# Designing a minibinder against an acyl-CoA thioesterase

The target is an acyl-CoA thioesterase from Actinomycetes.

Target sequence: MPVPGNAAKRHIIAVNGSDVWRSEFRLRFGDFDGLGHLTASVYLAFFEETRSAWMTGTLGVAYPTYVVATQHIEYLHEVTPDDGAVSVELALREVRTSSFRVVEHLTTAGYLCARSTATLAMWDMERRQSRPITPDERAVFEAYLAEPTHPMTP

Starting binder: NEAARELDRLLERLERANLNQGEKKRAIRQLIRGFKRLARDGGLSKKSREKFQELAEWLERLANLNLPDPAFKAVASKGKRSLRRIMAEDAQ

In silico complex, binder last:
């Protein structure tokens, strides 16, 4: 389970010439079940760690305050221990009043291994309810909206 | 279009630059001026000029923010892609 925040290998780089965020994760023996399959909880952890790193890295906040409203994951290609590492790329598809849609591609060795589409809502921790995206947050999020022809567009 | 080429070169440099916060703010203001110049360029279609004005307005919302390095690079990257796309569309 201890895969997210794989401290030695958190690379937070906006891809040059694109509007995506990229995080990289080293794979560990414990990430795989007894059949050699990357466990579902590890996929979820990689996506959550990527969102957290993206938001803290782009907004300069200590901890992002959002909730996941929906998430859909497709498993498209096997990840094996020999792959060694995976990358997660993140881009936005839509920014609404209080929520936004994120697409994440998990890749290794040139293969798209998993795709996540999620709706996230900004959260007011004191009132325990969603809150509007601030104008400053919106302007930064807009830097990560993918153009219609971008490779991460369905 | 010489103004568009100059702006493209600036955006490429900014994607690779290691800037402090004052330098980032000055760079964004320089980008705003560049996009506004294109927004007034009579050699471009009205549609293209309007898109450049929208980009300038987006950058104006960022102009006083202390952007961390990843956000600044994403802004430069989006500016460059948008510039190239609008110019390609304008040329038909």

All structures and outcomes here are computed predictions, and none has been confirmed by experiment.

## Step 1: Leu62→Arg/Arg85→Asn

Problem: What does Leu62→Arg/Arg85→Asn, in helices 3 and 4, do to the starting binder?

Solution: Predicted affinity is far lower, so the starting design remains the current lead. Leu62 rests against target Ala139 and Val140, and Arg85 forms a salt bridge with target Glu147. The variant cannot be placed reliably. A charge on that nonpolar patch or the missing bridge could be responsible.

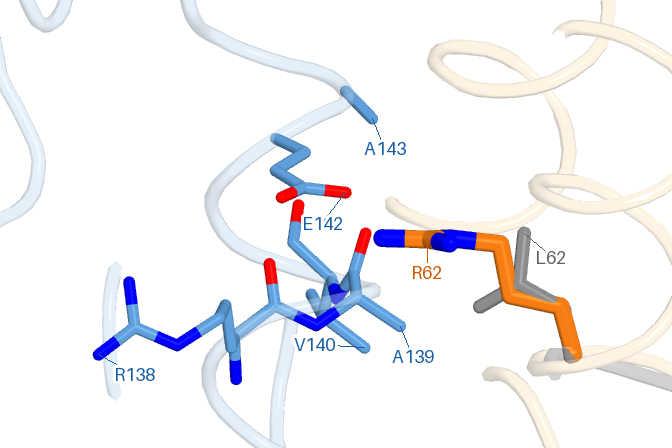
Leu62→Arg overlaid on the earlier pose, with the old side chain gray, the new one orange and target residues, including Ala139 and Val140, blue. In every panel, a dashed line is a polar contact in that particular model; a bond that most other predictions lack is treated as absent in the text.

## Step 2: Arg81→Gln

Problem: How does the binder fare with Arg81→Gln in helix 4?

Solution: It is far inferior by the score, and Arg81 stays. Arginine pairs with the carboxylate of target Asp19, whereas the glutamine variant has no dependable binding mode. Shorter and neutral, glutamine cannot make this salt bridge, which probably explains the loss.

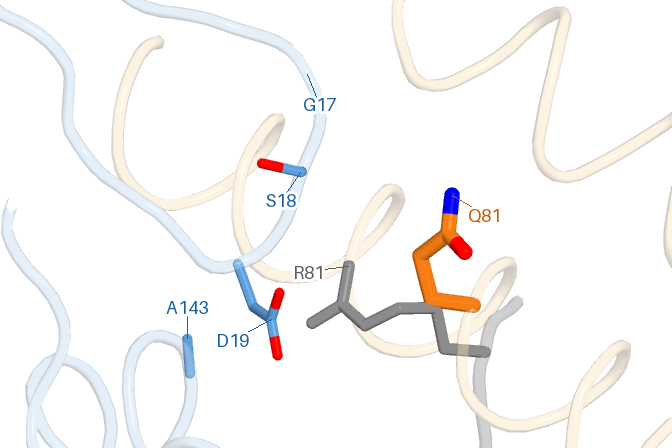
Arg81→Gln beside target Ser18 and Asp19.

## Step 3: Glu6→Arg/Glu15→Gln

Problem: What follows from Glu6→Arg/Glu15→Gln in the binder's first helix?

Solution: The pair is predicted to boost binding and joins the current lead. Glu15 only grazes target Asn16 and Gly17, while Gln15, whose amide can donate a hydrogen bond, makes one to the Gly17 backbone. Position 6 has no lasting target contact before or after. The new bond is a plausible contributor, but neither substitution is tested alone.

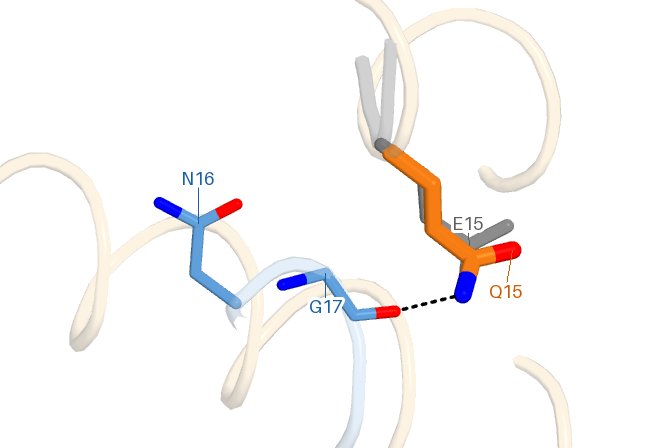
Glu15→Gln with target Asn16 and Gly17.

## Step 4: Trp58→Leu

Problem: What is the effect of Trp58→Leu in binder helix 3?

Solution: Predicted affinity is much lower, and the substitution is dropped. Trp58 hydrogen-bonds to the backbone of target Ala139 and lies against Glu142 and Ala143 on the same target helix. With leucine, the modelled complex becomes uncertain. The site seems to need the broad indole ring, its NH donor, or both.

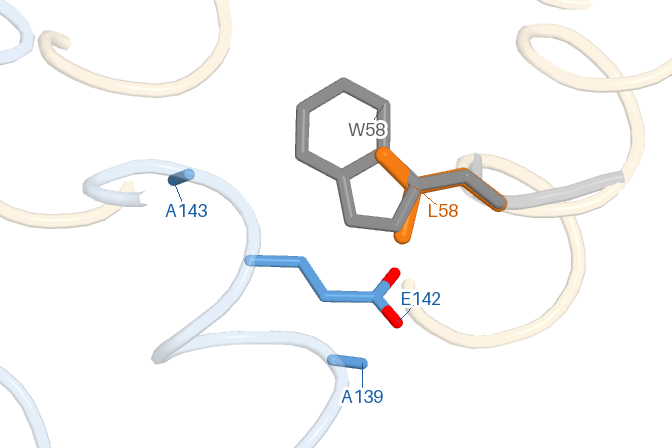
Trp58→Leu overlaid on the earlier pose, near target Ala139, Glu142 and Ala143.

## Step 5: Leu62→Trp/Ala74→His

Problem: Leu62→Trp/Ala74→His enlarges side chains in binder helices 3 and 4. What happens?

Solution: The variant is far inferior by the score and is set aside. In the current lead, Leu62 meets target Ala139 and Val140, and Ala74 sits against target Tyr144. No reliable arrangement emerges with the two rings, either of which might hold the surfaces apart.

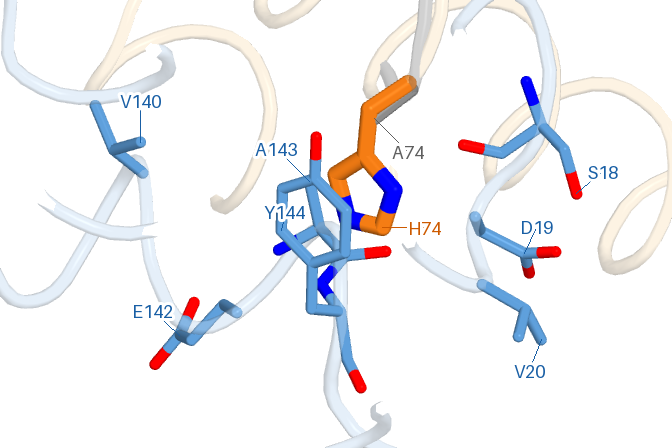
Ala74→His overlaid on the earlier pose, among target residues including Asp19, Ala143 and Tyr144.

## Step 6: Ser77→Asp

Problem: How does Ser77→Asp in binder helix 4 compare with the current lead?

Solution: It is predicted to diminish binding sharply, so serine is kept. Ser77 touches target Ser18 and hydrogen-bonds to the backbone of target Asp19, while the variant's placement is unresolved. Aspartate adds bulk and brings a negative charge near Asp19, where repulsion is likely.

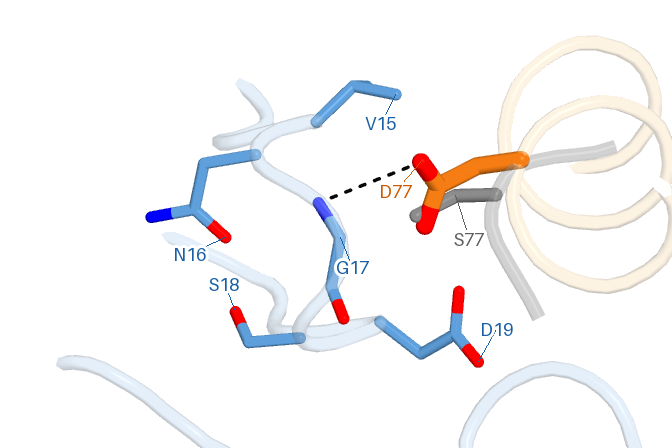
Ser77→Asp beside the target stretch from Val15 to Asp19.

## Step 7: Lys73→His

Problem: What does Lys73→His, earlier in the same binder helix, bring?

Solution: Predicted affinity is higher, and His73 enters the current lead. Both side chains lie against target Gly17, so the contacts do not explain the gain. A compact ring may settle on the exposed glycine backbone more readily than a flexible lysine.

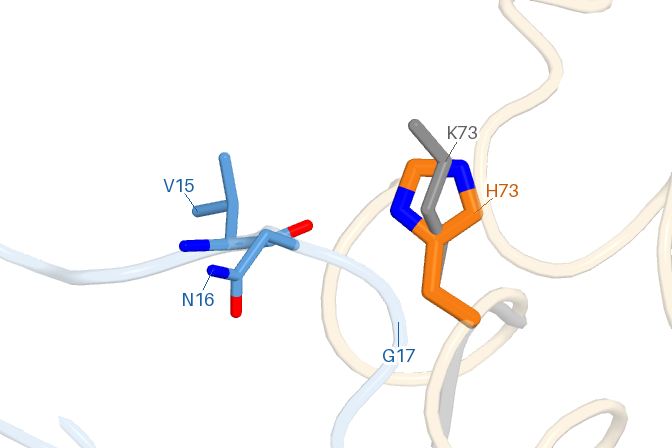
Lys73→His with target Val15, Asn16 and Gly17.

## Step 8: Lys78→Gln

Problem: What results from Lys78→Gln in binder helix 4?

Solution: The variant is inferior by the score, and Lys78 remains. Glutamine preserves lysine's hydrogen bonds to the backbone of target Glu142 and Leu145, along with its contact with target Ala143. Elsewhere, binder Gln15 and Ser77 lose their bonds to the backbone of target Gly17 and Asp19, respectively. Lysine's charge or reach may help seat the whole binder.

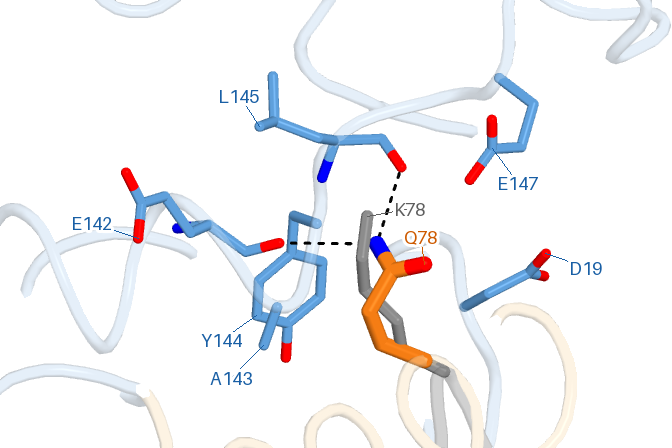
Lys78→Gln near target Glu142, Ala143, Leu145 and Glu147.

## Step 9: Leu62→Met/His73→Leu

Problem: How does the binder respond to Leu62→Met/His73→Leu in helices 3 and 4?

Solution: Its predicted affinity is far lower, and neither substitution is retained. Beforehand, Leu62 covers target Ala139 and Val140 and His73 meets target Gly17. Afterwards, there is no trustworthy complex to inspect. Methionine is more flexible than leucine, and leucine lacks histidine's polar ring, but their effects cannot be separated.

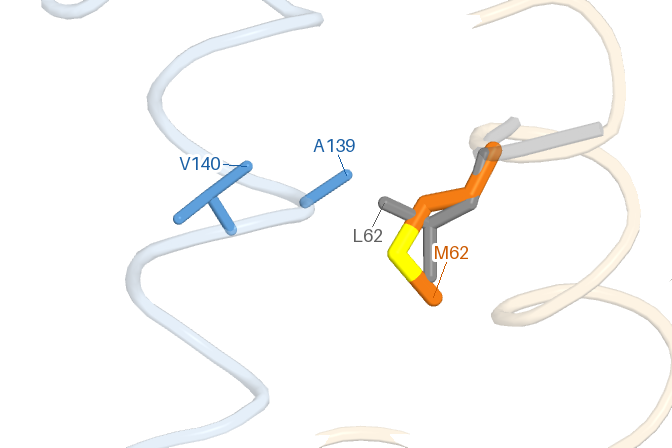
Leu62→Met with target Ala139 and Val140.

## Step 10: Ser77→His

Problem: What comes of placing a ring in binder helix 4 through Ser77→His?

Solution: This is predicted to diminish binding, leaving the current lead unchanged. Ser77 here hydrogen-bonds to the backbone of target Gly17 and Asp19. Histidine lies along the target loop from Gly17 to Asp19 but makes neither bond, suggesting that contact alone cannot replace a well-placed hydroxyl.

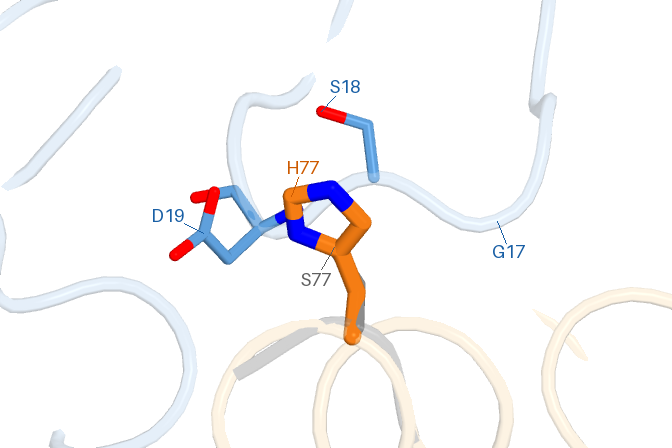
Ser77→His alongside target Gly17, Ser18 and Asp19.

## Step 11: Ser77→Arg

Problem: What about a positive charge at that binder position, with Ser77→Arg?

Solution: By the score it is far inferior, and it is discarded. Serine's backbone bonds give way to glancing contact with target Ser18, Asp19 and Val20, and binder Gln15 loses its bond to target Gly17. Although its charge complements Asp19, arginine appears too long to let the loop sit close.

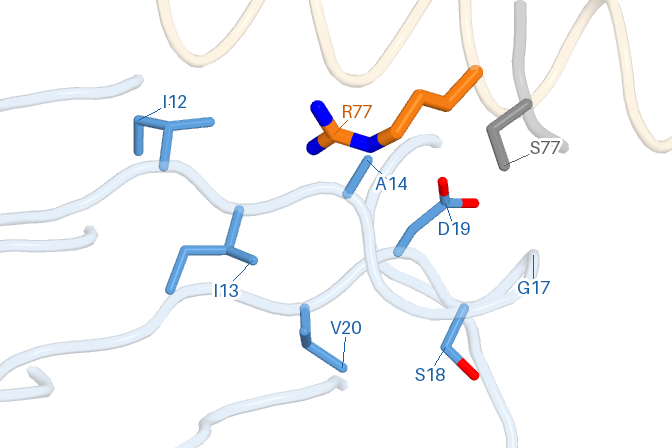
Ser77→Arg with target residues including Ser18, Asp19 and Val20.

## Step 12: Lys78→Met

Problem: How does Lys78→Met in binder helix 4 turn out?

Solution: Predicted affinity is much lower, so lysine stays. Methionine touches target Ala143 and Leu145 but cannot reproduce the hydrogen bonds to the backbone of target Glu142 and Leu145. Since glutamine keeps those bonds and costs less, both hydrogen bonding and charge probably matter here.

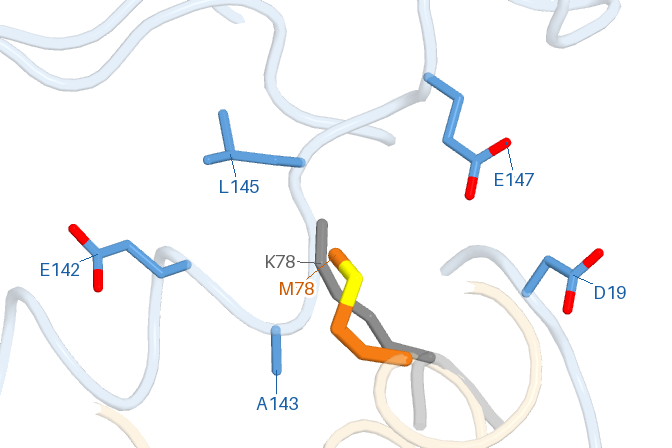
Lys78→Met near target Glu142, Ala143 and Leu145.

## Step 13: Leu55→Lys

Problem: Leu55→Lys puts a charge in binder helix 3. What is the outcome?

Solution: The variant is superior by the score and becomes the current lead. Leu55 makes no consistent target contact, whereas lysine just reaches target Glu142 and Glu147. In addition, binder His73 gains a hydrogen bond to target Asn16, and binder Lys78 gains a salt bridge with Glu147. Extra positive charge near this acidic surface may draw the partners into a closer fit.

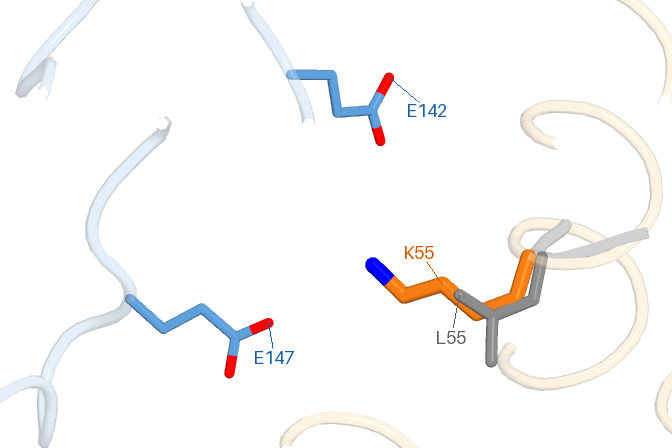
Leu55→Lys with target Glu142 and Glu147.

## Step 14: Ile28→Val

Problem: What does Ile28→Val do in binder helix 2?

Solution: Predicted affinity is essentially unchanged, and the current lead keeps Ile28. Neither side chain engages the target steadily, which may be why losing one carbon matters little. The bond from binder His73 to target Asn16 disappears without evident cost.

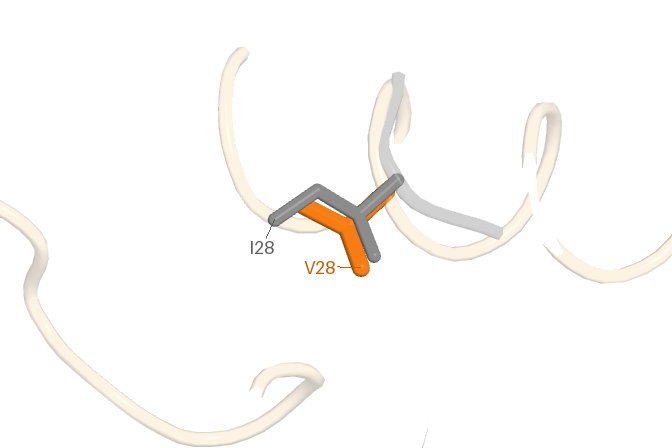
Ile28→Val, with no target residue near enough to be drawn.

## Step 15: Arg81→Tyr

Problem: Where does Arg81→Tyr in helix 4 leave the binder?

Solution: It is predicted to diminish binding greatly and is not adopted. Arg81 forms a salt bridge with target Asp19 and leans on target His150, while tyrosine finds no stable partner. Binder Gln15, His73 and Ser77 also lose interactions with target Gly17, Asn16 and Asp19, respectively. Together with the glutamine result, this suggests that the charge pair anchors the loop.

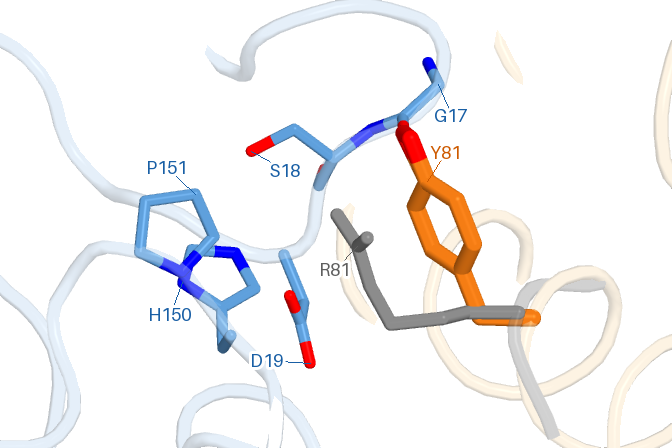
Arg81→Tyr with target residues including Asp19 and His150.

## The final design

The best design is the one from step 13, carrying Glu6→Arg/Glu15→Gln/Leu55→Lys/Lys73→His. It is far superior to the start by the score, and its interface is predicted with confidence.

Final sequence: NEAARRLDRLLERLQRANLNQGEKKRAIRQLIRGFKRLARDGGLSKKSREKFQEKAEWLERLANLNLPDPAFHAVASKGKRSLRRIMAEDAQ

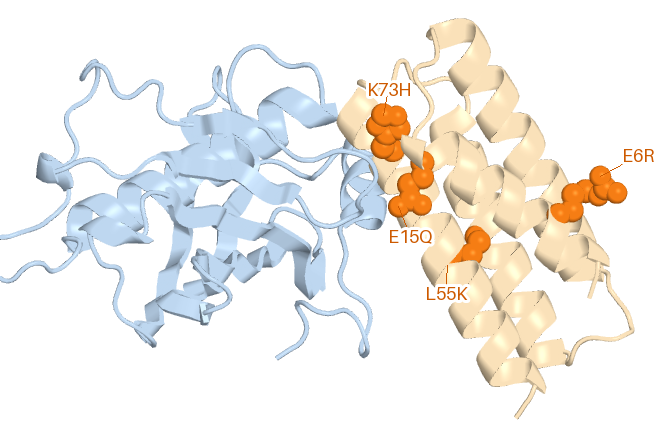
The whole final complex, with the target pale blue, the binder pale orange and the side chains that differ from the start as orange spheres.

## What this target wants from a binder

Along the target loop from Asn16 to Asp19, the predictions favor closely fitted polar groups: a small hydroxyl at binder position 77, histidine at 73 and arginine at 81 to pair with Asp19. Binder Gln15 adds a backbone hydrogen bond, though its benefit is seen only together with Arg6.

On the target helix around Ala139 to Tyr144, they favor a large aromatic hydrogen-bond donor, binder Trp58, supported by the nonpolar Leu62 and small Ala74. Evidence for those last two comes only from paired substitutions. Binder Leu65, Pro68, Pro70 and Ala71 supply further packing but remain untested.

Near target Glu142 and Glu147, positive charge is favored. Binder Lys78 combines a backbone hydrogen bond with a salt bridge, Arg85 also pairs with Glu147, and Lys55 sits at the rim.

The predictions argue against neutralizing binder Lys78 or Arg81, shrinking Trp58, or putting a bulky or charged side chain in place of Ser77.